# Side-chain replacements in a minibinder against a bacterial GIY-YIG protein

The target was a bacterial GIY-YIG domain-containing protein.

Target sequence: MIRLGSLAGYAFSGPRLLAGWAPPAEPGVYAILYKPEPERERYAVVYVGHADDLTAEGLPLRHPRAHCWTQRAGGKWRLHVATLSIPGGTRGHREMVAEELISMYTPHCNAERYDGSWREEWIL

Starting binder sequence: SRADANAYVRVRVRDRDGNVATVAVSASATGEDIVDVIIDGLRKASGSKSVDVDLSDVERVIRAAQ

This is the structural model for those sequences.
């Protein structure tokens, strides 16, 4: 279990390996994480999202932002996922939690300017 | 390619649920390929779609096993 957010925070389930995770058919808030230093138990938040159905997001690695996560972490084997279930919660509750975490951590892969478009000059 | 199959390392891996798999990994495999082989082996051993394992240093572990 990992706590994300302010001092009291939210008790997320995980972290666990993203690539091996089969998402459940349920609503949730999810955080994509990696350890910048593999031998230390300290995670960086690279993305926060929410869904009415976790199976509908392309998780784990068919997600629209998965290439950003993989590039940021240095490989898909470095990615972890943590989830928050809000029993009895609404879409509005999940949105508020996600927005709070995005505001706090400013995750790299939530940034609007990252859209995966590459100019050919980057290759040359 | 298949012509280089004699450069394999057999690796025993354990997930956090205690399932064990032995997988054959090419000595030249990348972390991307190694992850896929390990996850597939553990899924078969456990019968579960979901696999929880620490692969943060998988390439270093594989190289050390040679």
């Amino acid at each position: 279990m990992i706590r994300l957010g302010s001092l009291a925070g939210y008790a997320f389930s995980g972290p666990r390996l993203l690539a091996g995770w089969a998402p459940p058919a349920e609503p949730g808030v999810y955080a994509i994480l990696y350890k910048p230093e593999p031998e230390r138990e300290r995670y960086a938040v690279v993305y926060v999202g929410h869904a009415d159905d976790l199976t509908a997001e392309g998780l784990p690695l068919r997600h629209p932002r998965a290439h950003c996560w993989t590039q940021r972490a240095g490989g898909k084997w470095r990615l972890h996922v943590a989830t928050l279930s809000i029993p009895g919660g609404t879409r509005g509750h999940r949105e508020m939690v996600a927005e709070e975490l995005i505001s706090m951590y400013t995750p790299h892969c939530n940034a609007e300017r990252y859209d995966g478009s590459w100019r050919e000059e980057w290759i040359l | 390619s298949r012509a280089d199959a004699n450069a394999y390392v057999r690796v025993r891996v354990r997930d956090r649920d205690g399932n064990v798999a032995t997988v054959a990994v090419s000595a030249s495999a990348t972390g991307e390929d190694i992850v896929d082989v390990i996850i597939d082996g553990l899924r078969k051993a456990s019968g579960s779609k979901s696999v929880d394992v620490d692969l943060s240093d998988v390439e270093r572990v594989i190289r050390a096993a040679q």

All structures and effects on binding described here are computed estimates, not measurements.

1. The D52N+D54S variant was predicted to bind much more weakly than the starting design, which served as the template. Binder loop residue Asp52 had rested against target Arg16 and hydrogen-bonded to the target backbone at Leu17, while binder Asp54 only grazed target Lys35. The variant could not be placed reliably. Removing negative charge near basic residues may have been responsible, although the replacements were not separated.

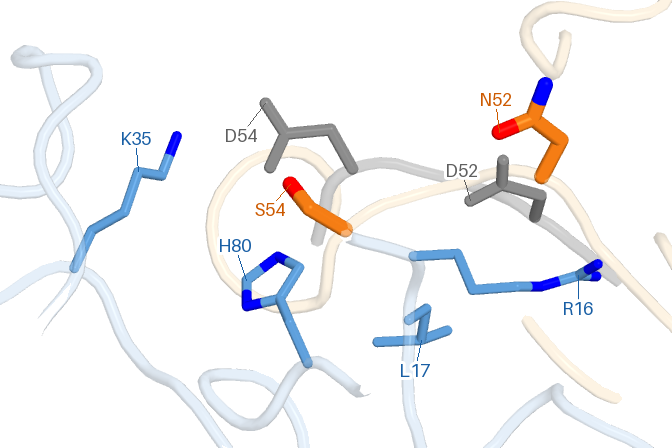
D52N+D54S is overlaid on the template's pose near target Arg16, Leu17, Lys35 and His80, with old side chains gray, new ones orange and target residues blue. In every panel, a dashed line is a polar contact in that particular model; the description keeps to bonds found in a majority of the models.

2. Predicted affinity declined from that of the template with S56A. Ser56, in the binder's second helix, had made only glancing contact with target Lys35, Pro38, Trp77, Arg78 and His80. The variant's binding geometry was uncertain, and such light contacts did not explain the cost of losing the hydroxyl.

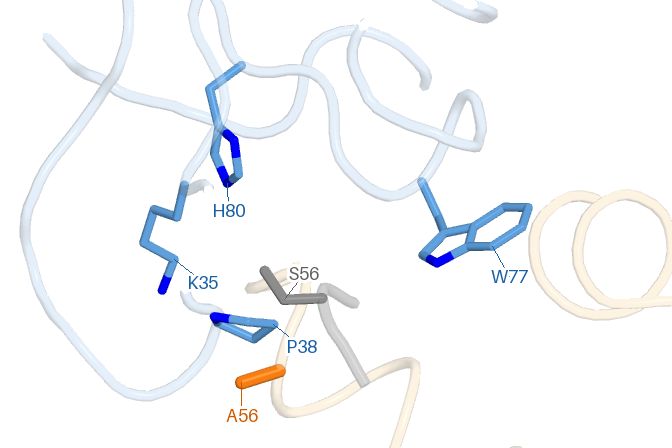
S56A is overlaid on the template's pose beside target Lys35, Pro38, Trp77 and His80.

3. With E32D applied, modelled binding was greatly enhanced, and this variant became the template. Glu32, in the binder's first helix, had lain against target Lys76 and Trp77, forming a salt bridge with the lysine. Asp32 instead met target Gly75 and Lys76 and hydrogen-bonded to the backbone of Lys76 and Trp77. Elsewhere, binder Val35 took over from Ile39 in touching target Ala19, binder Leu55 reached target His80, and the backbone of binder Val51 bonded to target Arg16. Shortening the side chain by one methylene probably exchanged a flexible ion pair for a better-defined anchor on the target's main chain.

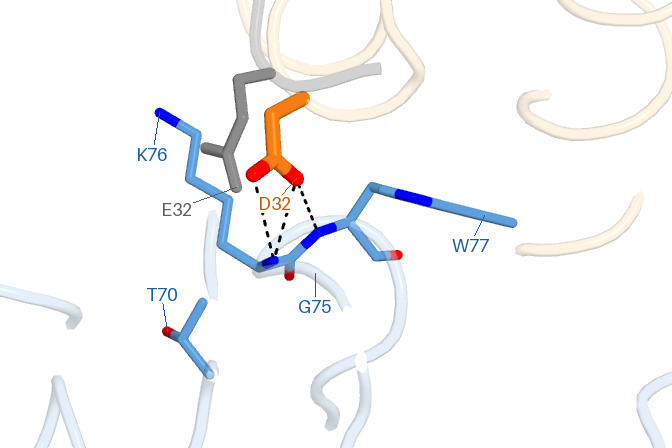
E32D is shown with target Thr70, Gly75, Lys76 and Trp77.

4. Computationally, the binder carrying D32Y bound far less favorably than the template. No dependable arrangement of the complex emerged. Tyrosine removed the compact carboxylate that had bonded to the target backbone at Lys76 and Trp77, and its bulky ring presumably could not bring the hydroxyl to the same place.

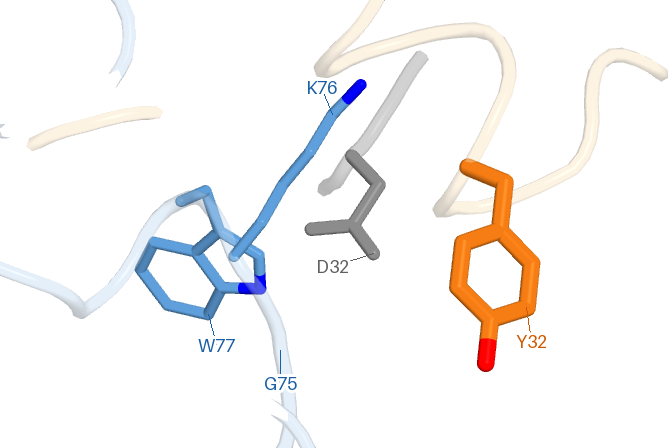
D32Y is superimposed on the template's pose near target Gly75, Lys76 and Trp77.

5. The calculation for S50Y+L55W suggested much poorer binding. Binder loop residue Ser50 had hydrogen-bonded to target Arg16 and the backbone of Ala22, while Leu55 in the binder's second helix nestled against target Leu17, Trp77 and His80. The variant had no well-defined position on the target. Either aromatic ring could have crowded a site suited to a smaller residue.

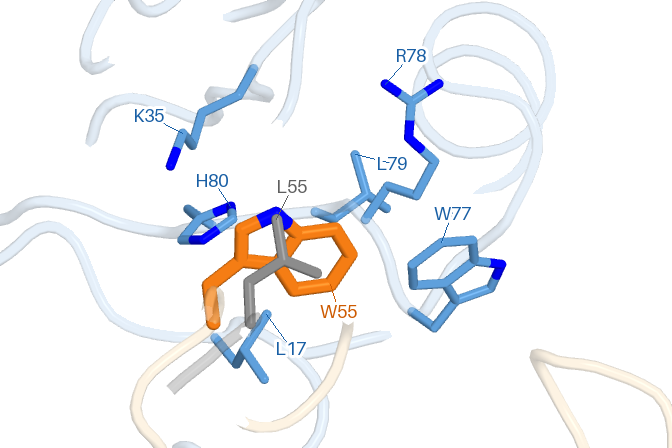
L55W is overlaid on the template's pose among target Leu17, Lys35, Trp77, Arg78, Leu79 and His80.

6. The D52Q+V58F variant was expected to bind far more weakly than the template. Binder Asp52 had leaned on target Arg16, and Val58 in the binder's second helix on target Trp77. The new contacts could not be established. As in variant 1, a negative charge beside the arginine was lost, but the bulk of phenylalanine offered an equally plausible cause.

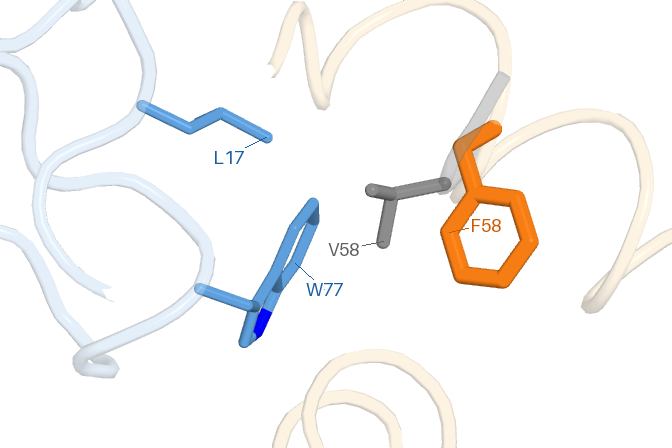
V58F is superimposed on the template's pose beside target Leu17 and Trp77.

7. Predicted affinity fell far below the template's with G31S+I39L. In the binder's first helix, Gly31 had skimmed target Trp77, and Ile39 had covered target Gly20. The modelled complex was unreliable. Because glycine leaves the target backbone exposed, the fit there may have depended on isoleucine's particular branching, though the added serine could also have interfered.

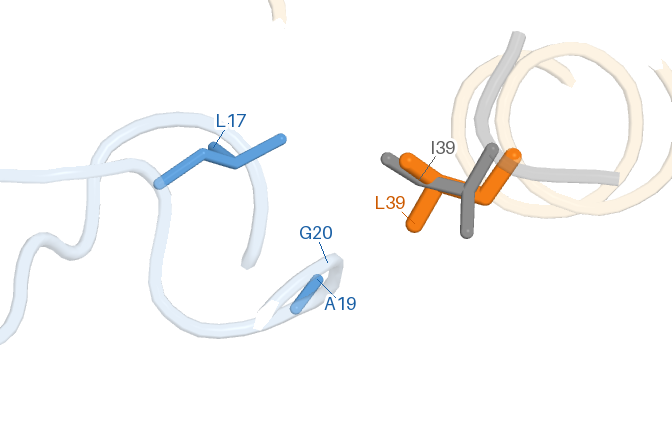
I39L is shown with target Leu17, Ala19 and Gly20.

8. With G31I+S50Y applied, computed binding was sharply reduced. Both replacements enlarged small binder residues, Gly31 beside target Trp77 and Ser50 beside target Arg16 and Ala22, and no convincing orientation resulted. S50Y had also featured in variant 5, which cast suspicion on the loss of the serine's hydrogen bonds without isolating it.

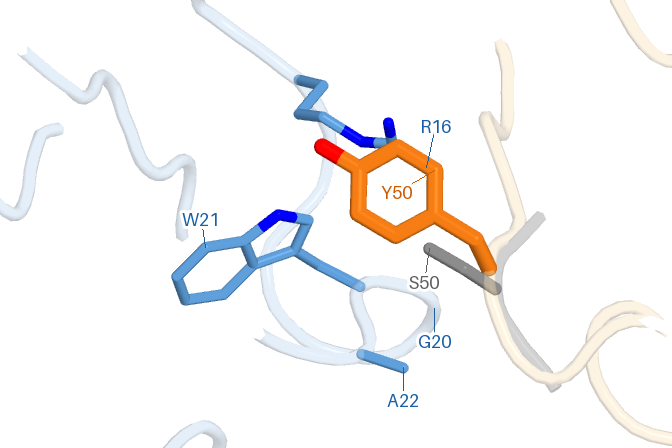
S50Y is overlaid on the template's pose near target Arg16, Gly20, Trp21 and Ala22.

9. In the model, the binder carrying D36P+R43K bound much less favorably than the template. Binder Asp36 had formed a salt bridge with target Lys76, whereas binder Arg43 scarcely reached target Ala19 and Gly20. The variant's placement remained doubtful. Proline seemed the likelier cause, since it removed the charge and, lacking an amide hydrogen, could have distorted the first helix from within.

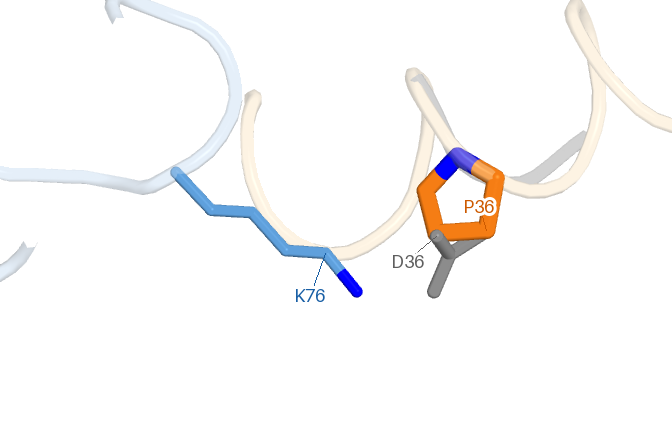
D36P is superimposed on the template's pose opposite target Lys76.

10. Modelling I39Q+I62Y suggested far poorer binding. Binder Ile39 had contacted target Gly20, and Ile62 in the binder's second helix had lain against target Trp77. No trustworthy contacts were available for the variant. A polar amide at the first site or a larger ring at the second could have spoiled the nonpolar fit.

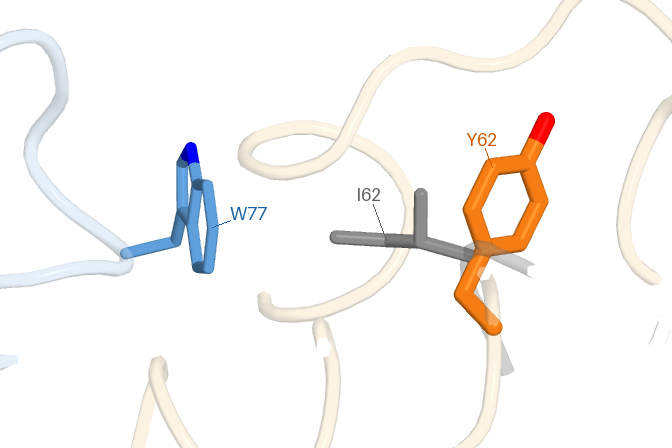
I62Y is overlaid on the template's pose beside target Trp77.

11. The G31P+V35L variant's predicted binding was much weaker than the template's. Binder Pro31 rested on target Trp77, which glycine had only brushed, and Leu35 in the same helix kept valine's contacts with target Ala19, Lys76 and Trp77. Binder Ile39 and Val53 gained contact with target Ala19 and Leu17, respectively, while binder Leu55 left target His80. The longer leucine may have shifted the binder, but the contacts alone did not explain so large a decline.

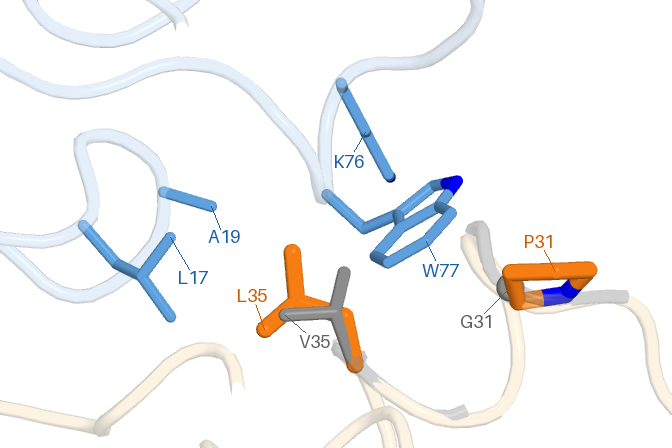
G31P+V35L is shown with target Leu17, Ala19, Lys76 and Trp77.

12. Computed affinity dropped steeply from the template's with D32L+E59D. Leucine at binder position 32 could not reproduce aspartate's hydrogen bonds to the target backbone, and Glu59, which had contacted target Trp77 from the binder's second helix, was shortened. The variant's orientation was unresolved. In light of variant 4, losing Asp32 may have been sufficient.

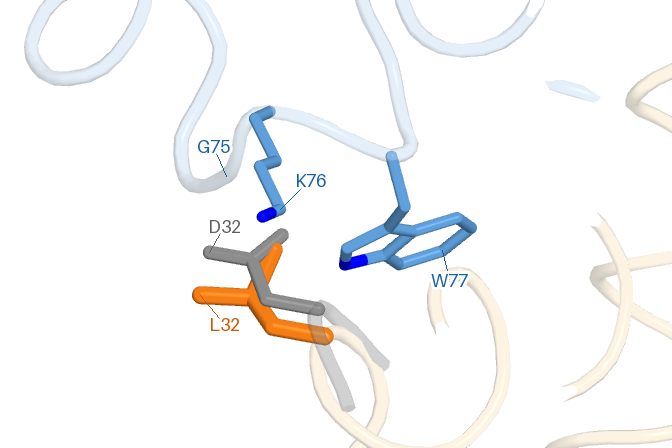
D32L is superimposed on the template's pose near target Gly75, Lys76 and Trp77.

13. With A29M+G31P applied, predicted binding was enhanced, and both replacements entered the template. Binder loop position 29 had no persistent target contact before or after. Binder Pro31 again settled against target Trp77, while binder Val58 drew back from that ring. Proline often suits the start of a helix and stacks well on aromatic faces, so it plausibly contributed, although an indirect effect of methionine remained possible. The contrast with variant 11 pointed to V35L as the likely liability there.

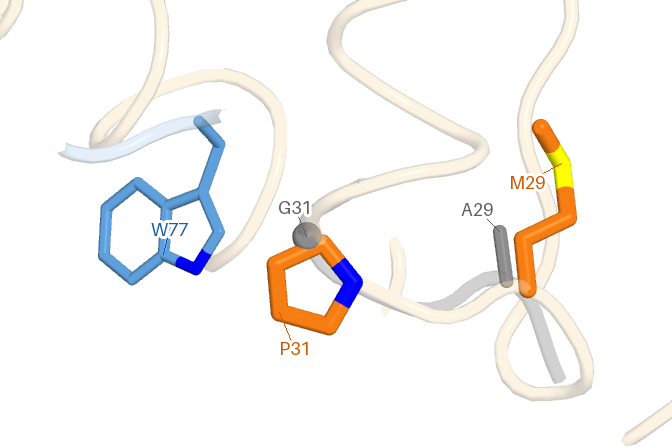
A29M+G31P is shown with target Trp77.

14. Computationally, the binder carrying I39F+S50Q bound far less favorably than the new template. Binder Phe39 spread from target Gly20 onto Leu17 and Ala19, binder Gln50 retained serine's hydrogen bonds to target Arg16 and Ala22, and binder Arg43 bonded to the target backbone at Ala19. However, binder Asp32 lost its contact with target Gly75 and its bonds to the backbone of Lys76 and Trp77. The added bulk may have levered that anchor loose, outweighing the local gains.

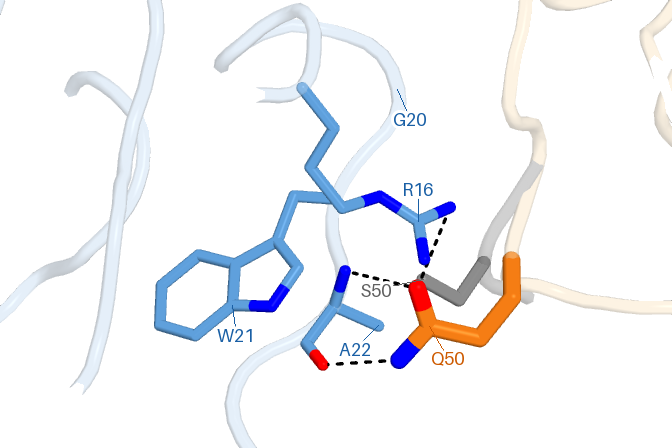
S50Q is shown with target Arg16, Gly20, Trp21 and Ala22.

15. The calculation for I39L+R43M suggested much poorer binding. Binder Ile39 had sat against target Gly20, with binder Arg43 at the fringe of the same patch, and the variant could not be positioned with confidence. The recurrence of I39L from variant 7 was consistent with a need for isoleucine's shape, but the loss of arginine could also have mattered.

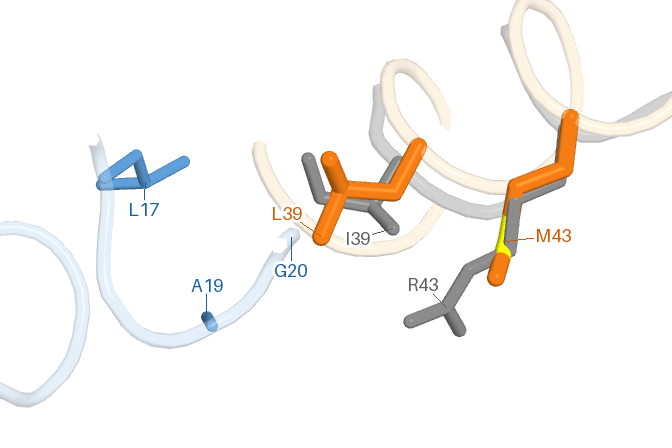
I39L+R43M is shown with target Leu17, Ala19 and Gly20.

16. The V58H variant was predicted to bind far more weakly than the template. Binder Val58 had by now only lightly touched target Leu17 and Trp77, yet its replacement left the binding geometry uncertain. A larger, polar imidazole may have been hard to accommodate beside these nonpolar groups or within the binder's own fold.

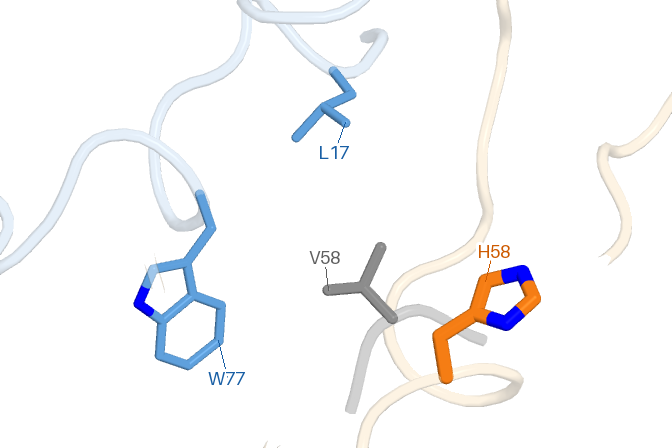
V58H is shown with target Leu17 and Trp77.

17. Predicted affinity improved over the template's with A7G+E59I, and the pair was carried forward. Binder loop position 7 made no lasting target contact in either form, while binder Ile59 met target Trp77 as glutamate had. Binder Leu55 gained contact with target Pro38, and binder Val51 lost its packing against target Gly20. A hydrocarbon side chain probably suited the indole better than a carboxylate did, although A7G could have contributed.

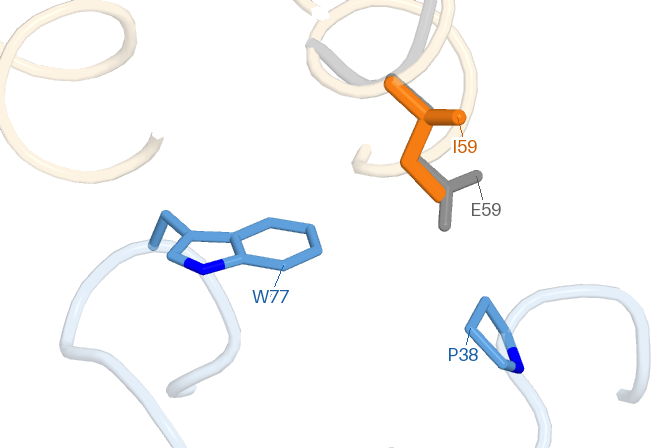
E59I is shown with target Pro38 and Trp77.

18. With D32E+D52T applied, modelled binding was greatly reduced. Binder Asp32 had gripped the target backbone at Lys76 and Trp77, and binder Asp52 had adjoined target Arg16. No reliable complex was obtained. Restoring the longer glutamate presumably undid the gain of variant 3, and removing the charge at position 52 may have added to the loss.

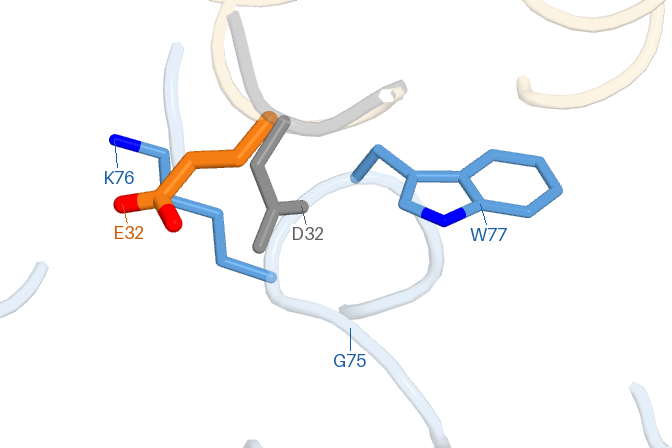
D32E is overlaid on the template's pose near target Gly75, Lys76 and Trp77.

Variant 17 ranked best overall. It carried A7G+A29M+G31P+E32D+E59I, had a confidently modelled interface, and was predicted to bind far better than the starting design.

Final binder sequence: SRADANGYVRVRVRDRDGNVATVAVSASMTPDDIVDVIIDGLRKASGSKSVDVDLSDVIRVIRAAQ

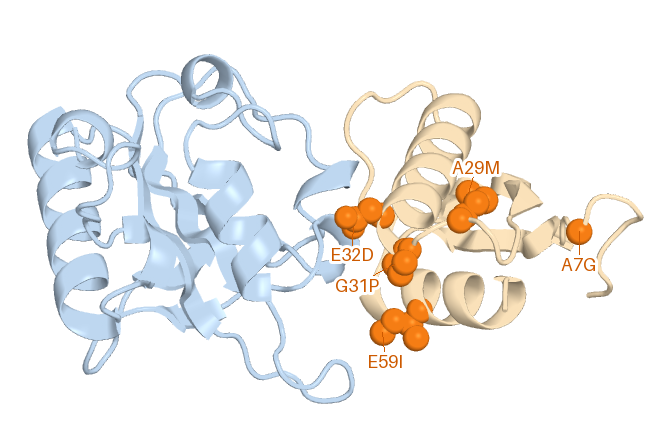
The final complex is shown with the target pale blue, the binder pale orange and the side chains that differ from the start as orange spheres.

The predictions favored a binder that anchored itself at target Lys76 and Trp77 and surrounded the tryptophan with nonpolar side chains. The clearest preference was for aspartate at binder position 32, where it bonded to the target backbone, while binder Asp36 paired with the lysine's charge. Binder Pro31, Val35, Leu55, Ile59 and Ile62 supplied the nonpolar surface, although the evidence for each came from paired replacements.

Along the target stretch from Arg16 to Ala22, the favored designs kept binder Ile39 for close packing, Ser50 as a small hydrogen-bonding residue, Val51 for its backbone hydrogen bonds, and Asp52 as an acid beside the arginine. Binder Ser56 and Val58 were also worth retaining despite their light contacts. The predictions argued against lengthening or neutralizing binder Asp32 and, less directly, against proline within the first helix, leucine at positions 35 or 39, and aromatic rings in place of smaller interface residues. Extra contact appeared to be a poor exchange for the hydrogen bonds that held Asp32 to the target backbone.